Q: What chemical problem does this site pose?

A: The target, a response regulatory domain-containing protein from Arcobacteraceae, mixes lysines and arginines with acidic residues and exposed hydrophobic side chains. A binder must cover the greasy patches while accommodating the charges beside them. The structures and outcomes here all come from modelling, with no experimental test.

Q: These are the sequences.

Target: MQCLIIEDDNYKSEHLQNILQEYFDLSVEIKTAYKSGLIEALKPKYDFILLDMSMLTFDISSQEKGGRPRHFAGKEIMLQMKRRNVLTPVIIITQFENFGEDTEKINLIDLTKQLKDIGYQGYKKTIFYNMTKNEWQDELIETICSIQGDKK

Starting minibinder: MSIEEKIIFLPKVVKILEKRFAILEKKVKKNPKKYQQELEDFEEEVLDNADVALLIMISDEATKEQKAQAEKLFESLSDILENIWYLEVVYYNQ

A model of the two together, with the target as the first chain:
Amino acid sequence: MQCLIIEDDNYKSEHLQNILQEYFDLSVEIKTAYKSGLIEALKPKYDFILLDMSMLTFDISSQEKGGRPRHFAGKEIMLQMKRRNVLTPVIIITQFENFGEDTEKINLIDLTKQLKDIGYQGYKKTIFYNMTKNEWQDELIETICSIQGDKK
Amino acid sequence: MSIEEKIIFLPKVVKILEKRFAILEKKVKKNPKKYQQELEDFEEEVLDNADVALLIMISDEATKEQKAQAEKLFESLSDILENIWYLEVVYYNQ
Repeated sequence: MQCLIIEDDNYKSEHLQNILQEYFDLSVEIKTAYKSGLIEALKPKYDFILLDMSMLTFDISSQEKGGRPRHFAGKEIMLQMKRRNVLTPVIIITQFENFGEDTEKINLIDLTKQLKDIGYQGYKKTIFYNMTKNEWQDELIETICSIQGDKK
Repeated sequence: MSIEEKIIFLPKVVKILEKRFAILEKKVKKNPKKYQQELEDFEEEVLDNADVALLIMISDEATKEQKAQAEKLFESLSDILENIWYLEVVYYNQ
């Protein structure tokens, strides 16, 4: 089983990888920026994707500083997957705060509605990541087990 | 259209879309209900052009320079999309 994680926070991506490898026998590919994540998500080689909502535009290197933060990066990636008829299951894993400009907040219910409204058939669920609680981990594991059971 | 023709045409379209968005954004802020459908139609138009840029970015037939130019155009189109989605959250998600 192959999983793609698209997440620019190294601590969060390592934490997710450790949880997945504790419960499943799988390989993990990690992309840390919007552009590299988008290109990789369009490949039909993954059994599922863990996708954050916000990330930097470009990978950081000696010649690149990452570009601007993209607060709707996860929405855009799912929309592009839909428009190209990619069917890979997607689980959004996000922390709730700081979507959009600093004077307005979106709540998790509004975000979930927008993601469902895309109509991407591979969209499975939005899970709220929390470093100090573990209930979301059980939800993540259950969702991945459901994806394994739905194979045609 | 060939990749060469798309690379010549798309920068002009992106400039036009940026100007049209600036006008539409003001309209949406003044009368959100009246302009909701126009914003949705505009979003689809921006997405159609982002598709063109993305196809060049991932093409085996595109040169390195064509891919780099398409990436810049895709970034500009994605910036418009992010601003559209921000307006949708603020004015239409309630």

The first variant changes the binder's L to N at position 47 and L to F at position 81. What happens?

A: L47, in helix 2, rests against target L79 and R83, while L81, in helix 3, grazes target E76. The variant underperforms in silico, with no reliable binding geometry. Losing hydrophobic contact at 47 could matter, but either mutation may be responsible.

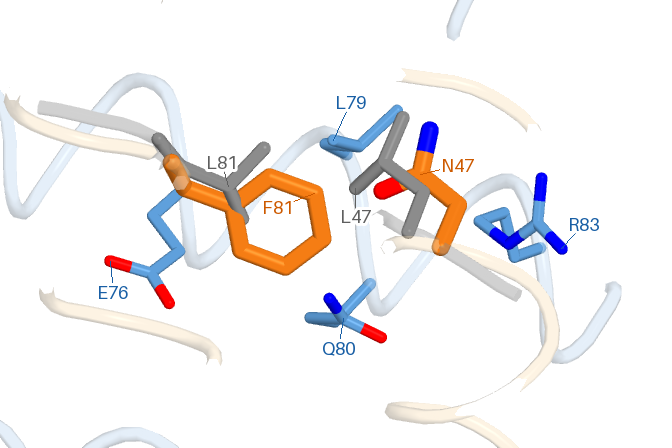
L to N at 47 and L to F at 81 near target E76, L79 and R83, with old side chains gray, new ones orange and target residues blue. These views use one predicted model apiece and draw its polar contacts as dashes; the description keeps to bonds found in a majority of the models.

Q: What about L to Y at position 54 with S to E at position 78?

A: L54 contacts target Q80 and R84, and S78 hydrogen-bonds to target E76. This is expected to be a weaker binder, and its placement is uncertain. Glutamate might repel E76, or tyrosine might crowd its neighbors.

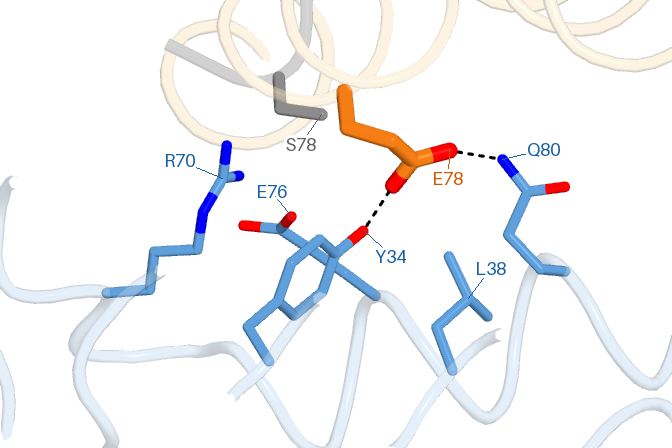
S to E at 78, near target R70 and E76.

Q: And L to M at position 47 alone?

A: This again replaces the leucine against target L79 and R83. It underperforms in silico and yields no dependable complex. Methionine is also hydrophobic, so leucine's branched shape may matter.

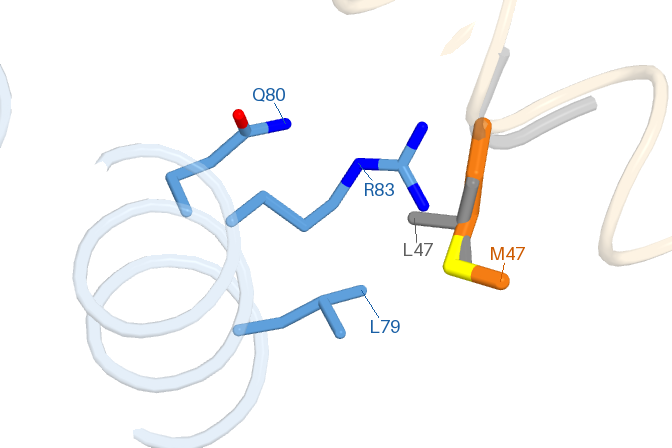
L to M at 47, beside target L79 and R83.

Q: L to Y at position 54 with V to I at position 90?

A: Besides L54's contacts with target Q80 and R84, this involves V90, which only brushes target E104. Predicted binding is weaker, with no settled arrangement. Tyrosine is common to both variants at 54, making it a suspect, though it is never tried alone.

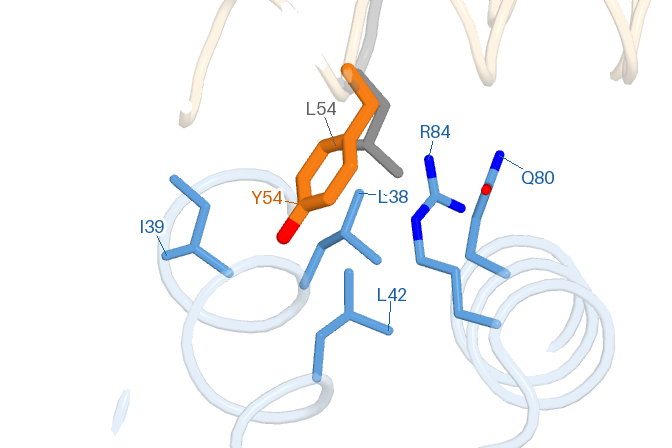
L to Y at 54, among target L38, L42, Q80 and R84.

Q: M to Y at position 57 with E to K at position 71?

A: Both original residues touch target K35, E71 through a salt bridge. The variant is expected to be a much weaker binder and cannot be placed reliably. Lysine facing lysine is a plausible cause, though tyrosine may contribute.

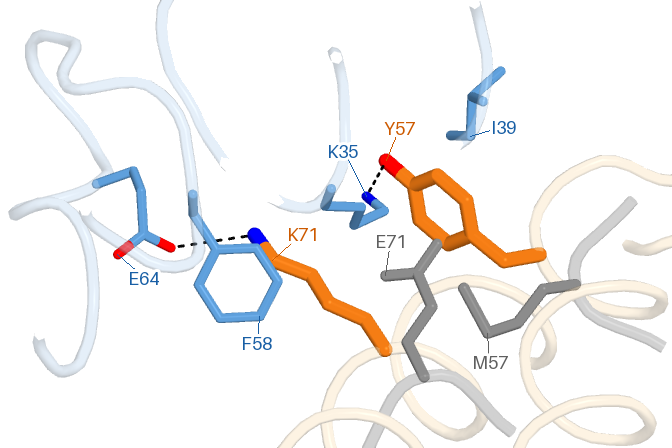
M to Y at 57 and E to K at 71, around target K35.

Q: E to D at position 44 with L to V at position 54?

A: E44 forms a salt bridge with target R83, and L54 meets target Q80 and R84. The pair underperforms in silico, leaving the geometry unresolved. Both replacements are shorter and may fail to reach their partners.

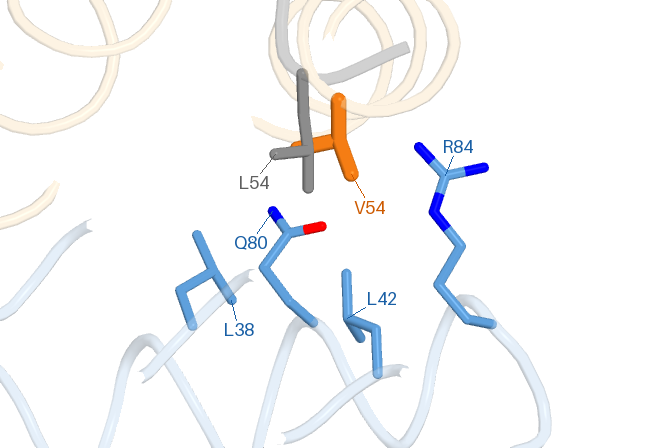
L to V at 54, near target Q80 and R84.

Q: Y to W at position 86?

A: Y86, in helix 3, hydrogen-bonds to target E104. The variant is expected to be a stronger binder and becomes the current lead. W86 lies against target H71, F72 and G100, so its broader ring probably gains more than the lost hydrogen bond supplies. Elsewhere, binder L54 picks up target L42, and binder E82 loses contact with target R70.

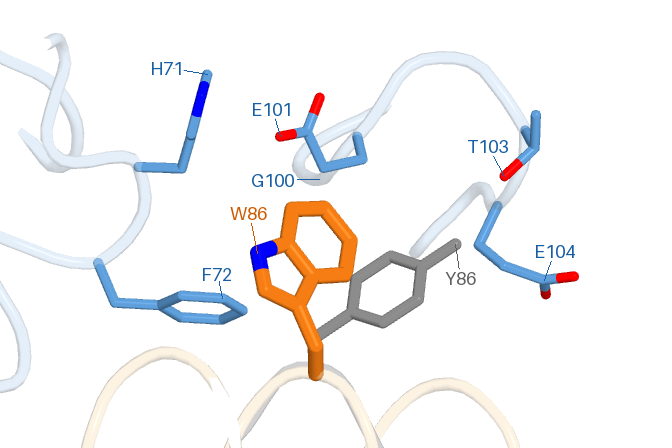
Y to W at 86, near target H71, F72, G100 and E104.

Q: From that lead, A to K at position 50 with E to R at position 75?

A: A50 scarcely reaches target Q80, while E75 pairs with target R70. The variant underperforms the current lead in silico. K50 gains a salt bridge to target E76, but R75 finds no lasting partner, and binder E88 loses its bridge to target K75. Those losses may outweigh the gain.

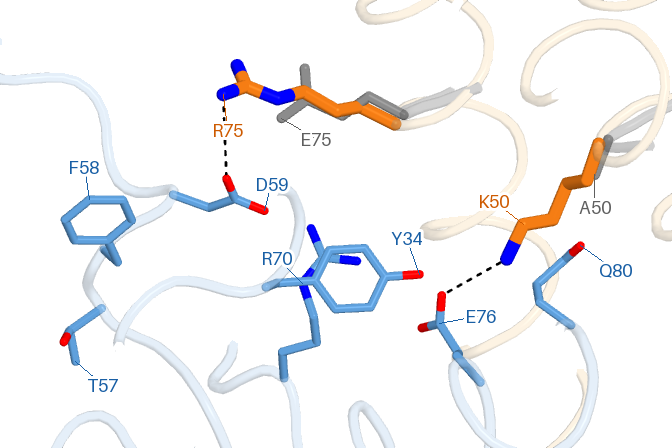
A to K at 50 and E to R at 75, near target R70, E76 and Q80.

Q: E to L at position 82 with W to E at position 85?

A: E82 touches target F72, and W85 spreads across target F72, K75, E76 and L79. A far weaker binder is expected, with no trustworthy structure for the complex. Swapping an aromatic ring for a charge on that partly hydrophobic patch is a likely cost, though the mutations are not separated.

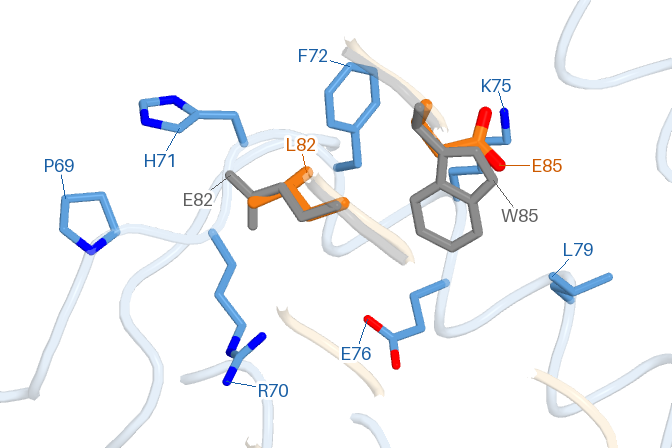
E to L at 82 and W to E at 85, overlaid on the earlier design's pose near target F72, K75 and L79.

Q: D to W at position 48?

A: D48, in helix 2, makes a salt bridge with target R83. This single mutation underperforms by a wide margin in silico, and no convincing binding mode emerges. The charge pair is probably important, although tryptophan's bulk could also interfere.

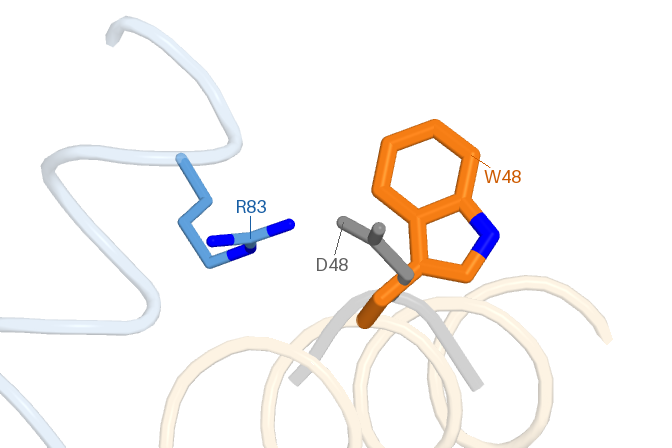
D to W at 48, beside target R83.

Q: D to K at position 51 with S to N at position 78?

A: D51 also pairs with target R83, and S78 hydrogen-bonds to target E76. The variant is expected to be a much weaker binder, its position on the target unclear. Lysine may repel R83, but asparagine's share is unknown.

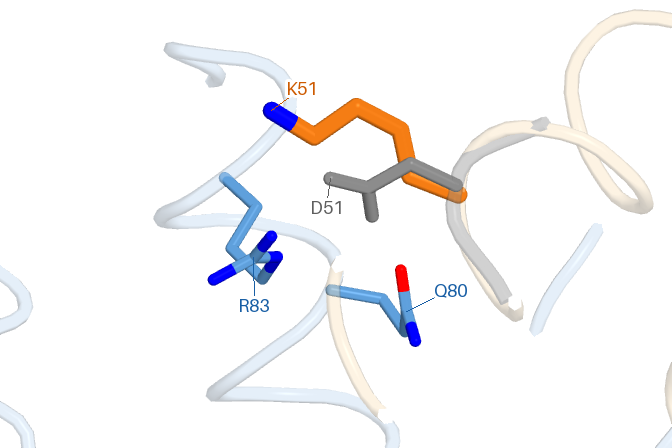
D to K at 51, overlaid on the earlier design's pose near target Q80 and R83.

Q: E to N at position 71?

A: E71 leans on target K35 and pairs with its charge. The variant performs about the same in silico, so the current lead stays. N71 keeps the contact and hydrogen-bonds to K35, while binder E75 gains a salt bridge to that lysine, which may compensate.

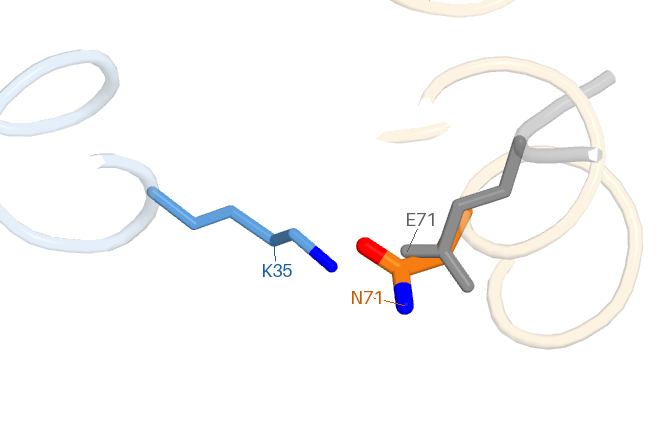
E to N at 71, beside target K35.

Q: L to H at position 55 with L to V at position 81?

A: These leucines only skim target R84 and E76, respectively. Predicted binding is essentially unchanged, and neither mutation is kept. H55 stays marginal, and V81 has no persistent contact. Binder S78 and E88 lose their bonds to target E76 and K75, and binder E82 sits near the like-charged E76. The contacts do not explain why this costs so little.

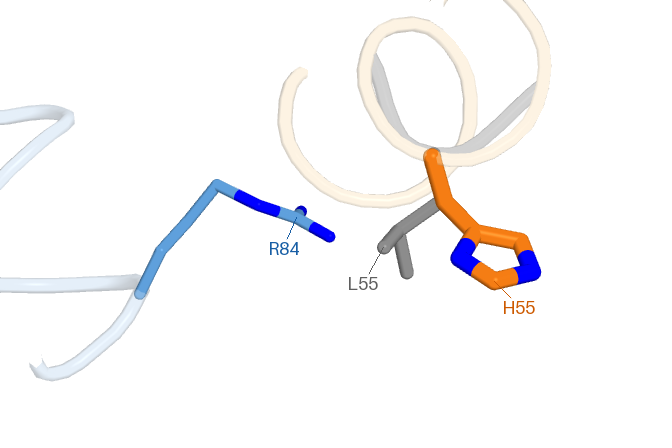
L to H at 55, near target R84.

Q: S to T at position 78 with W to F at position 85?

A: S78 hydrogen-bonds to target E76, and W85 covers target F72, K75, E76 and L79. The variant outperforms in silico, and both mutations join the current lead. T78 bonds to target R70 instead, and F85 keeps F72, K75 and E76, although binder E82 comes close to E76's negative charge. The new hydrogen bond or the smaller ring may fit better, but neither is isolated.

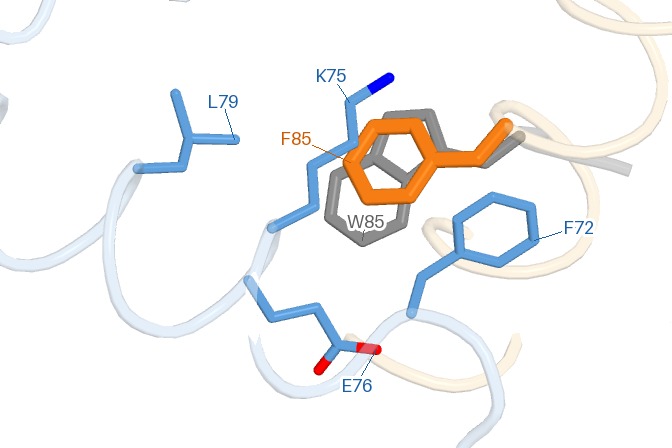
W to F at 85, near target F72, K75, E76 and L79.

Q: On that lead, D to Y at position 51 with D to I at position 79?

A: D51 and D79 form salt bridges with target R83 and R68, respectively. The variant is expected to be a stronger binder, and both mutations are kept. Y51 lies along target R83 and R84, and I79 against R68. Binder L54 gains target L38, while binder E75 leaves target F58 and bridges to R68 and R70. Arginine offers a flat head and a hydrocarbon stem, so these side chains may cover it while nearby acids satisfy its charge. The credit belongs to the pair.

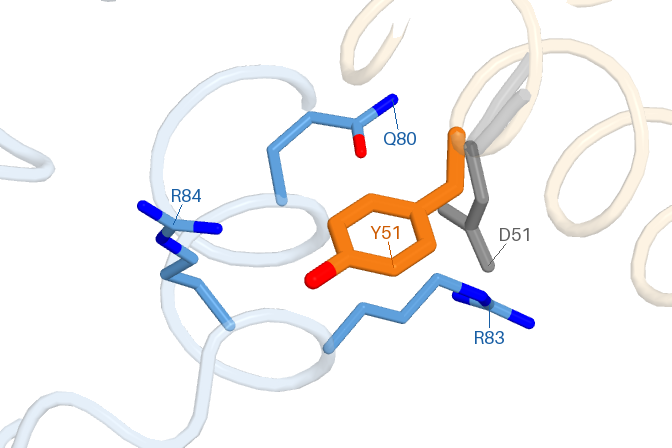
D to Y at 51, near target R83 and R84.

Q: Which design is best overall?

A: That last variant, carrying Y51, T78, I79, F85 and W86. It far outperforms the start in silico, with a confidently modelled interface.

Final sequence: MSIEEKIIFLPKVVKILEKRFAILEKKVKKNPKKYQQELEDFEEEVLDNAYVALLIMISDEATKEQKAQAEKLFESLTIILENIFWLEVVYYNQ

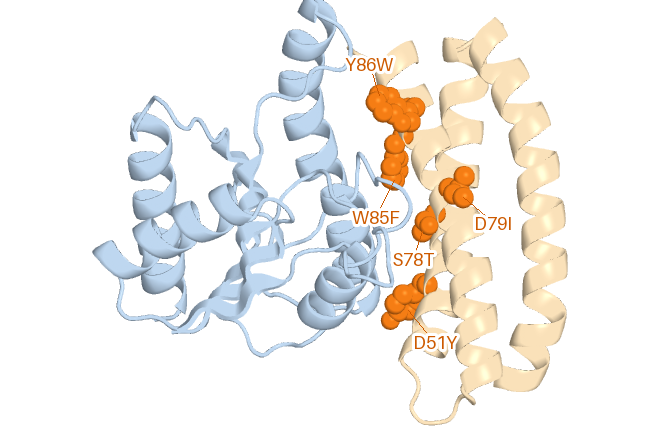
The final complex, with the target pale blue, the binder pale orange and side chains that differ from the start as orange spheres.

Q: What does this target want from a binder?

A: The predictions favor acids and hydrophobic surface working together. On binder helix 2, E44 and D48 pair with target R83, L47 and Y51 lie against it, and L54 reaches target L38 and L42.

On helix 3, they favor aromatics at 85 and 86 around target F72, with tryptophan preferred to tyrosine at 86. Binder F74 covers target Y34 and L38. Acidic E75 and E82, small polar T78 and hydrophobic I79 engage the target loop bearing R68 and R70, while binder E88 pairs with target K75. Position 71 accepts glutamate or asparagine opposite target K35.

The clearest things to avoid are methionine at 47 and tryptophan at 48. Paired mutations also argue, less directly, against positive charges at 51, 71 or 75, an acid at 78 or 85, and tyrosine or valine at 54.